# Nanobody design against a GyrI-like domain-containing protein

Target, a GyrI-like domain-containing protein from Bacillales: MHRRLSDIPSVVSPEILLGLSYHAKLGGKGFTHYAAVKVANINKIPDHMVSLSVPKLTYAQTEHNKGQSVKHSYDNLYEWIRNEGYQENNVDGLTHFEQYPMKQDPYDTDPEFTILVPVTK

Starting nanobody, numbered sequentially along the chain: QVQLQESGGGLVQAGGSLRLSCKASGISLGNLIVTWYRQAPGKERELVALIEPSGLTQTVDSVKGRFTISRDNVQNTVYLEMNNLKPEDTAVYYCNALLPSGGVEYWGQGTQVTVSS

All structures and binding outcomes here are computed predictions, not measurements.

Round 1. G102V changes a CDR3 glycine that only brushes target P106. The variant is a comparable predicted binder, and the starting design remains the parent sequence. V102 rests against target P106 and Y107, but binder I27 and Q58 lose contacts elsewhere, which may cancel the gain.

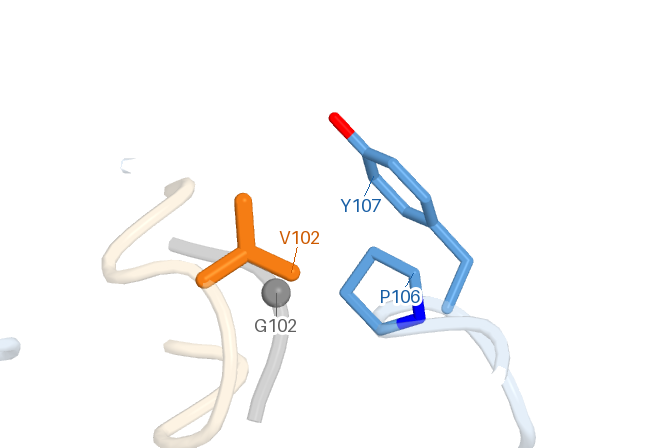
G102V beside target P106 and Y107, with the old side chain gray, the new one orange and target residues blue. These views use one predicted model apiece and draw its polar contacts as dashes; the text goes by what most predictions agree on, which may be fewer bonds.

Round 2. L50F+S101D alters CDR2 L50, which has no lasting target contact, and CDR3 S101, which lies against target Y100. The result is a poorer predicted binder and is dropped. It cannot be placed reliably on the target. Either the bulkier ring or the new charge could be responsible.

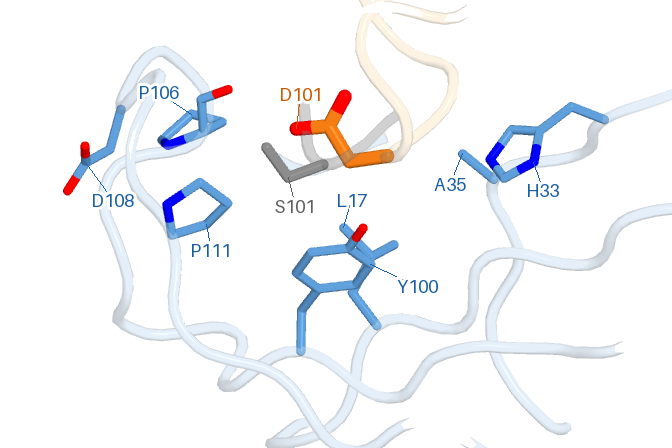
S101D overlaid on the parent's pose, near target Y100, P106 and D108.

Round 3. L99S+G102D acts on CDR3, where L99 leans on target Y107 and G102 grazes target P106. This gives a poorer predicted binder with an uncertain pose, and the parent sequence stays. Serine and aspartate probably offer these rings too little nonpolar surface.

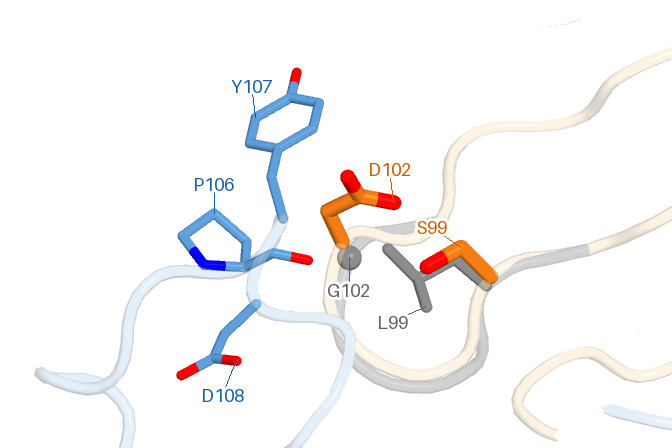
L99S and G102D overlaid on the parent's pose, near target P106, Y107 and D108.

Round 4. L98G+P100A+G102A changes three CDR3 residues. L98 has no steady partner, P100 skims target H33, E98 and Y100, and G102 skims target P106. The variant is a poorer predicted binder and is set aside. No dependable pose emerges, perhaps because adding a glycine and removing a proline loosens the loop.

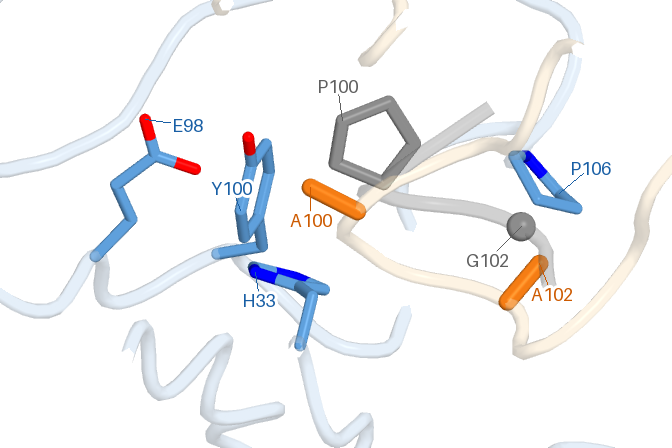
P100A and G102A with target H33, E98, Y100 and P106.

Round 5. L50V shortens the CDR2 leucine that makes no consistent target contact. The variant is a better predicted binder and becomes the parent sequence. V50 meets target F31, and nearby binder E52 gains hydrogen bonds to target S21 and H23. The compact side chain seems to let CDR2 settle more closely against these strand residues.

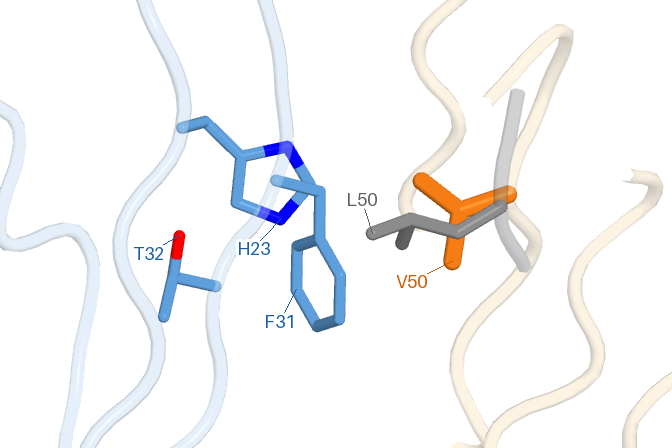
L50V with target H23, F31 and T32.

Round 6. E52M+P100I+S101R replaces CDR2 E52, which hydrogen-bonds to target S21, H23 and H96, along with two CDR3 residues. The P100 backbone bonds to target H33, while S101 touches target Y100 and bonds to the backbone of target P106. A far poorer predicted binder results, with no trustworthy pose, and it is discarded. Methionine cannot reproduce the glutamate's hydrogen bonds, though the CDR3 mutations may also contribute.

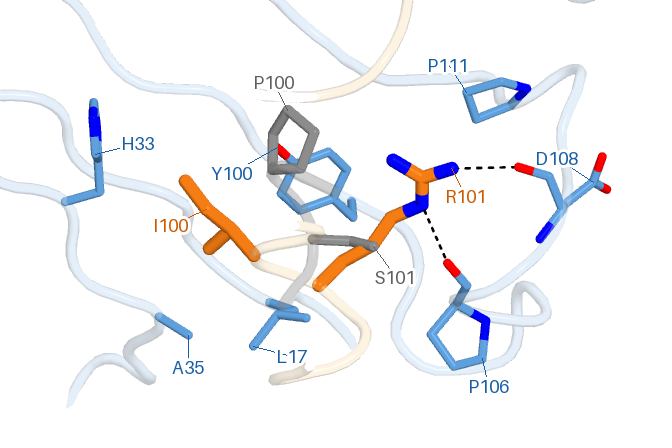
P100I and S101R near target H33, Y100 and P106.

Round 7. P53R+S54G changes the CDR2 residues that sit against V70 and Y74, respectively, on a target helix. The variant is a far poorer predicted binder, so the parent sequence is unchanged. Its placement is too uncertain for contacts to explain the loss.

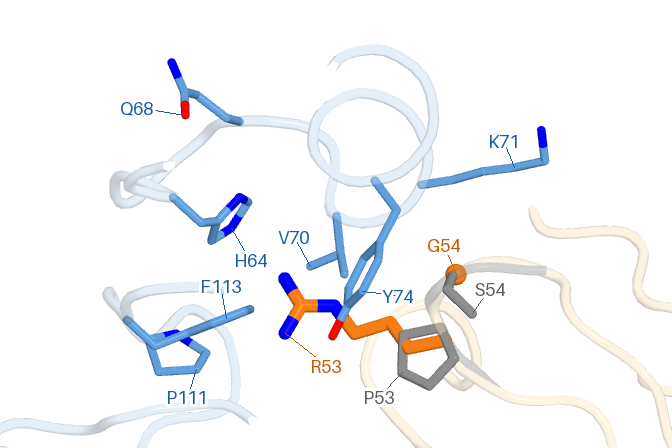
P53R and S54G overlaid on the parent's pose, near target V70, K71 and Y74.

Round 8. I33T+L99M alters CDR1 I33, which lies on target F31 and H33, and CDR3 L99, which lies on target Y107. This is a far poorer predicted binder without a reliable pose, and it is not kept. The aromatic partners may prefer branched, nonpolar side chains to polar threonine or flexible methionine.

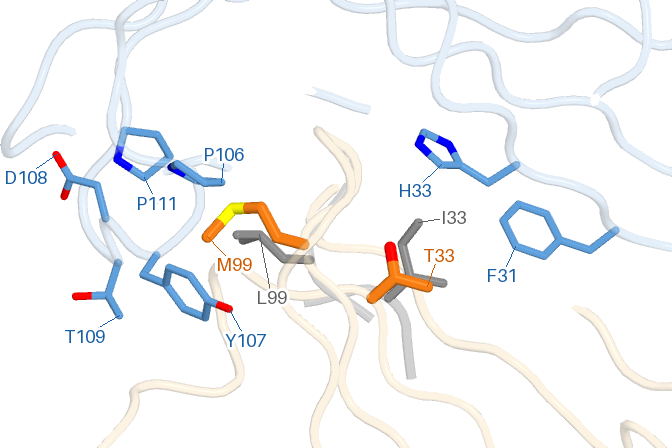
I33T and L99M near target F31, H33 and Y107.

Round 9. Q58N+S101A+G102A spans CDR2 and CDR3. Q58 touches target H23 and G30 and hydrogen-bonds to H23 and the A24 backbone. S101 contacts target Y100 and the P106 backbone, while G102 has no stable partner. The combination is a better predicted binder, and all three mutations carry forward. N58 stays against target H23 and bonds to the G30 backbone. A101 nestles against target Y100 and P106, and A102 against P106 and Y107. Methyl groups plausibly suit these rings, but no mutation can be credited individually.

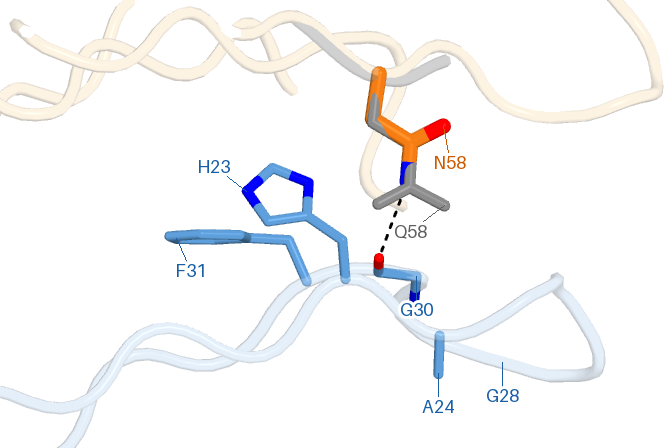
Q58N with target H23, A24 and G30.

Round 10. P53R+S54G is applied to the current parent sequence, where P53 and S54 still contact target V70 and Y74. The variant is a better predicted binder and takes over as parent. R53 runs along target V70 and F113, forms a salt bridge with target E98 and hydrogen-bonds to target Y100. G54 only grazes the helix. Arginine seems well matched to a nonpolar approach that ends at an acid. Since the same pair was unfavorable in round 7, its benefit appears to depend on the round 9 mutations.

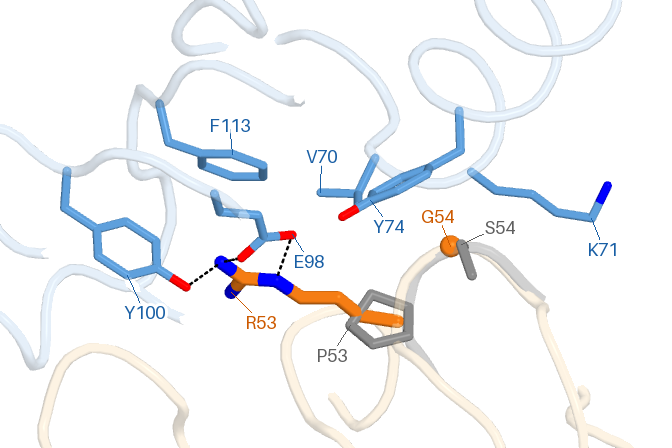
P53R and S54G with target V70, Y74, E98, Y100 and F113.

Round 11. L29S+N31L+V34T changes CDR1, where N31 hydrogen-bonds to the backbone of target T109, and L29 and V34 make no sustained target contact. The outcome is a better predicted binder, adopted as the parent sequence. L31 fits against target T109 and P111, while S29 and T34 remain uninvolved and binder R53 loses its bond to target Y100. The leucine's nonpolar contact is a likely contributor, although the other mutations could act through loop shape.

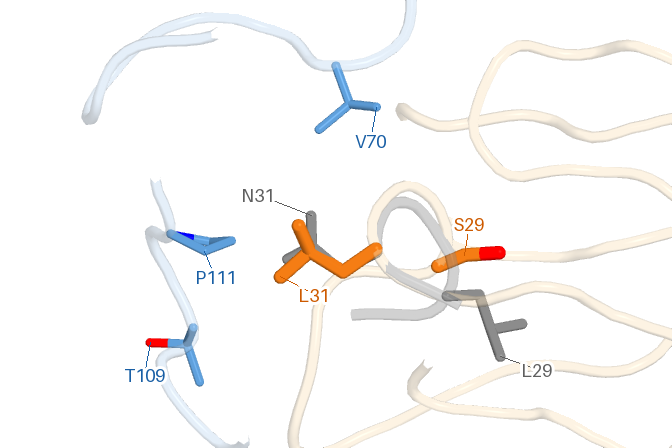
N31L and L29S with target V70, T109 and P111.

Round 12. L98P replaces a CDR3 leucine that now rests on target H33. The variant is a far poorer predicted binder and is rejected. It has no well-defined pose. Proline removes the leucine's reach and a backbone hydrogen-bond donor, and may distort the base of CDR3.

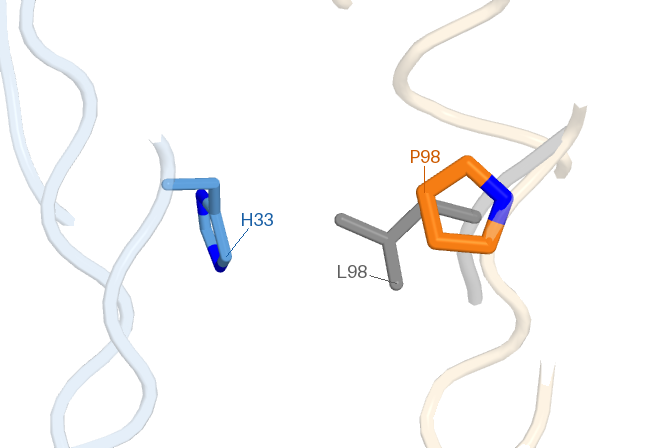
L98P overlaid on the parent's pose, beside target H33.

Round 13. R53K+P100V changes CDR2 R53, which contacts target V70, F113 and E98, and CDR3 P100, which lightly meets target H33, E98 and Y100. The pair makes a far poorer predicted binder, and the parent sequence stands. K53 keeps the salt bridge and bonds to target Y100, but loses V70 and F113. V100 makes only glancing contacts, and binder I33 leaves target F31. Positive charge alone may not be enough at position 53, though loss of the proline could matter as much.

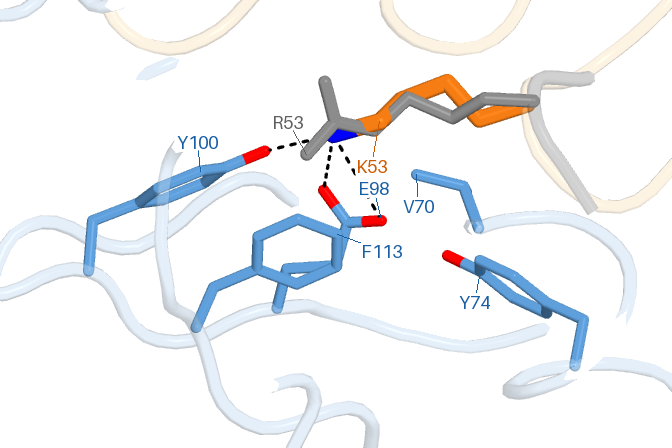
R53K with target V70, E98, Y100 and F113.

Round 14. R53L+L56F+L98E replaces the arginine paired with target E98, the CDR2 leucine against target H23 and T95, and the CDR3 leucine against target H33. The variant is a far poorer predicted binder and goes no further. The pose shifts, with L53 meeting target Y74, F56 meeting Y74 and Y78, and binder E98 bonding to target H33. These contacts apparently cannot offset the lost salt bridge and the departure of binder A102 and V104 from target Y107.

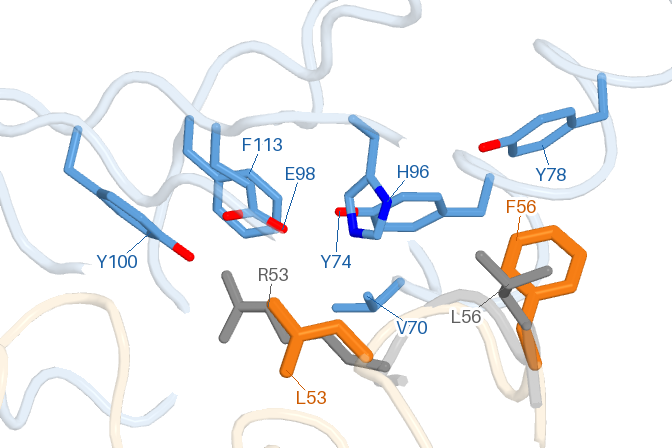
R53L and L56F with target V70, Y74, Y78 and E98.

Round 15. L31W enlarges the CDR1 residue that lies against target T109 and P111. This yields a far poorer predicted binder, so leucine stays. W31 touches target V70, T109 and D110 but not P111, and binder R53 regains its bond to target Y100. The indole may be too large for the leucine's niche.

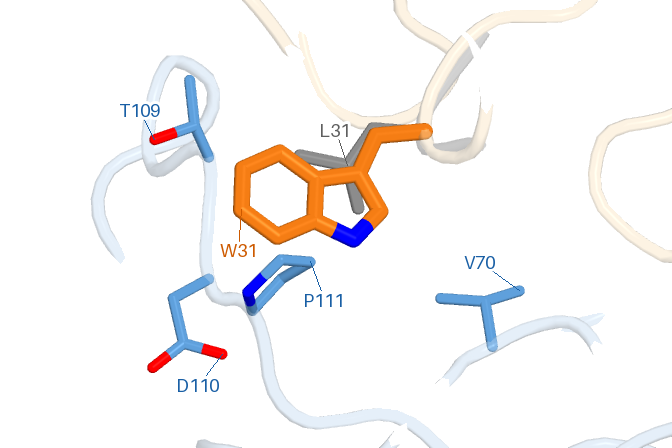
L31W with target V70, T109, D110 and P111.

Round 16. G54S+P100I+A101R alters CDR2 G54, which skims target Y74 and D75, CDR3 P100, which skims target H33, E98 and Y100, and CDR3 A101, which sits against target Y100 and P106. The variant is a far poorer predicted binder and is dropped. S54 meets target Y74, I100 meets target G19, H33 and Y34, and R101 bonds to the backbone of target Q104 and D105. However, binder I33 loses target F31, and binder E52 loses target S21 and H96. The larger CDR3 side chains may disturb the fit against the strands.

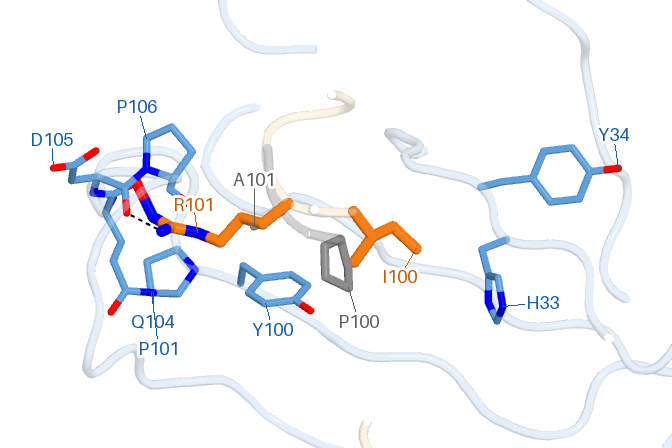
P100I and A101R with target H33, Y34, Y100 and Q104 through P106.

Round 17. I33V+P100S trims the CDR1 isoleucine on target F31 and H33 and replaces the CDR3 proline that brushes target H33, E98 and Y100. The result is a far poorer predicted binder with an unresolved pose, and the parent sequence is retained. Reduced nonpolar contact and a more flexible CDR3 are both plausible causes.

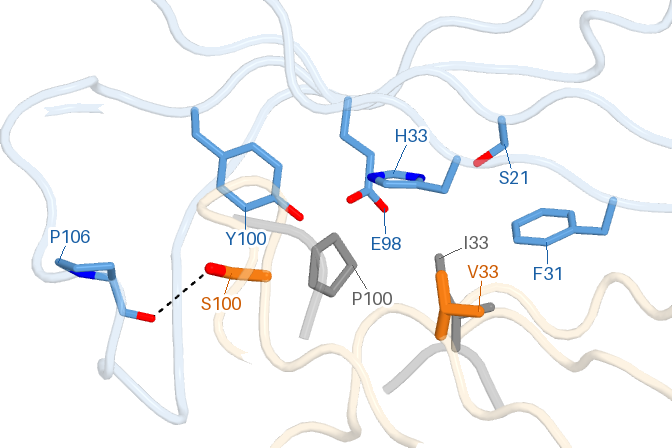
I33V and P100S near target F31, H33, E98 and Y100.

Round 18. L56R puts a charge in place of the CDR2 leucine against target H23 and T95. The variant is a poorer predicted binder and is not adopted. R56 instead reaches target Y78 and forms a salt bridge with target E88, while binder E52 loses its bond to target S21. The new ion pair seems worth less than the contacts given up.

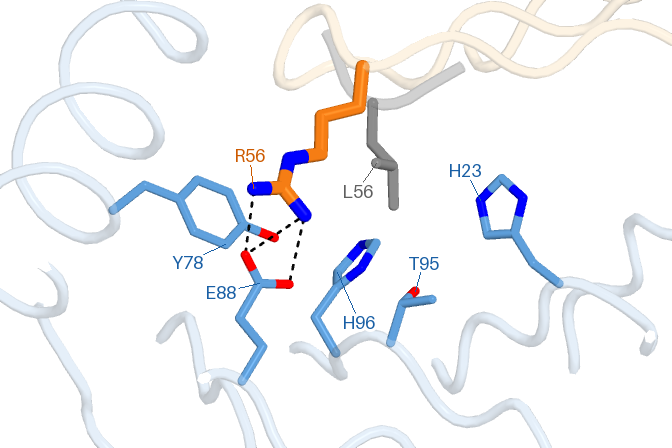
L56R with target H23, Y78, E88 and T95.

The best design comes from round 11 and carries L29S+N31L+V34T+L50V+P53R+S54G+Q58N+S101A+G102A. It is a far better predicted binder than the starting design, with a confidently modelled interface.

Final sequence: QVQLQESGGGLVQAGGSLRLSCKASGISSGLLITTWYRQAPGKERELVAVIERGGLTNTVDSVKGRFTISRDNVQNTVYLEMNNLKPEDTAVYYCNALLPAAGVEYWGQGTQVTVSS

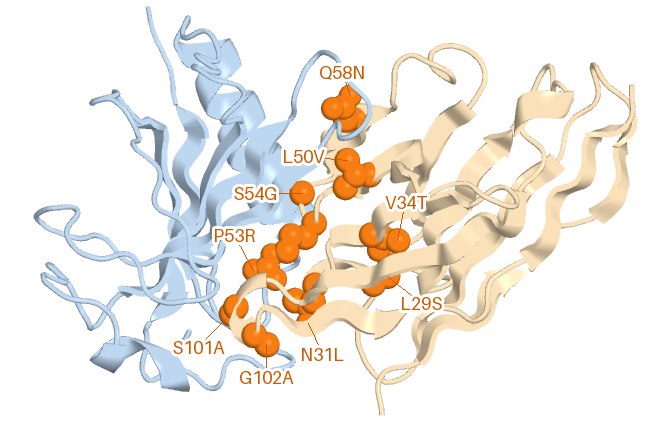
The final complex, with the target pale blue, the binder pale orange and side chains that differ from the start as orange spheres.

Against the target's strands, the predictions favor nonpolar binder side chains around a polar anchor. Binder I33 and a compact V50 cover target F31, I33 and L98 meet target H33, and L56 meets target H23 and T95. Binder E52 hydrogen-bonds to target S21 and H23, with N58 bonding to the loop backbone nearby. Arginine at binder position 53 combines contact with target V70 and F113 and a salt bridge to target E98, but is favored only alongside G54 and after Q58N+S101A+G102A.

Along the target loop from P106 to P111, the predictions favor small or medium nonpolar residues. Binder L31 sits at T109 and P111, A101 and A102 at P106, and L99, A102 and V104 at Y107.

The clearest things to avoid, each tested alone, are tryptophan at binder position 31, arginine at 56 and proline at 98. Every variant that replaces binder I33, L99 or P100, or puts a charge at 101 or 102, is also a poorer predicted binder, though each includes other mutations. P100 makes little contact and may be worth keeping mainly for the shape it gives CDR3.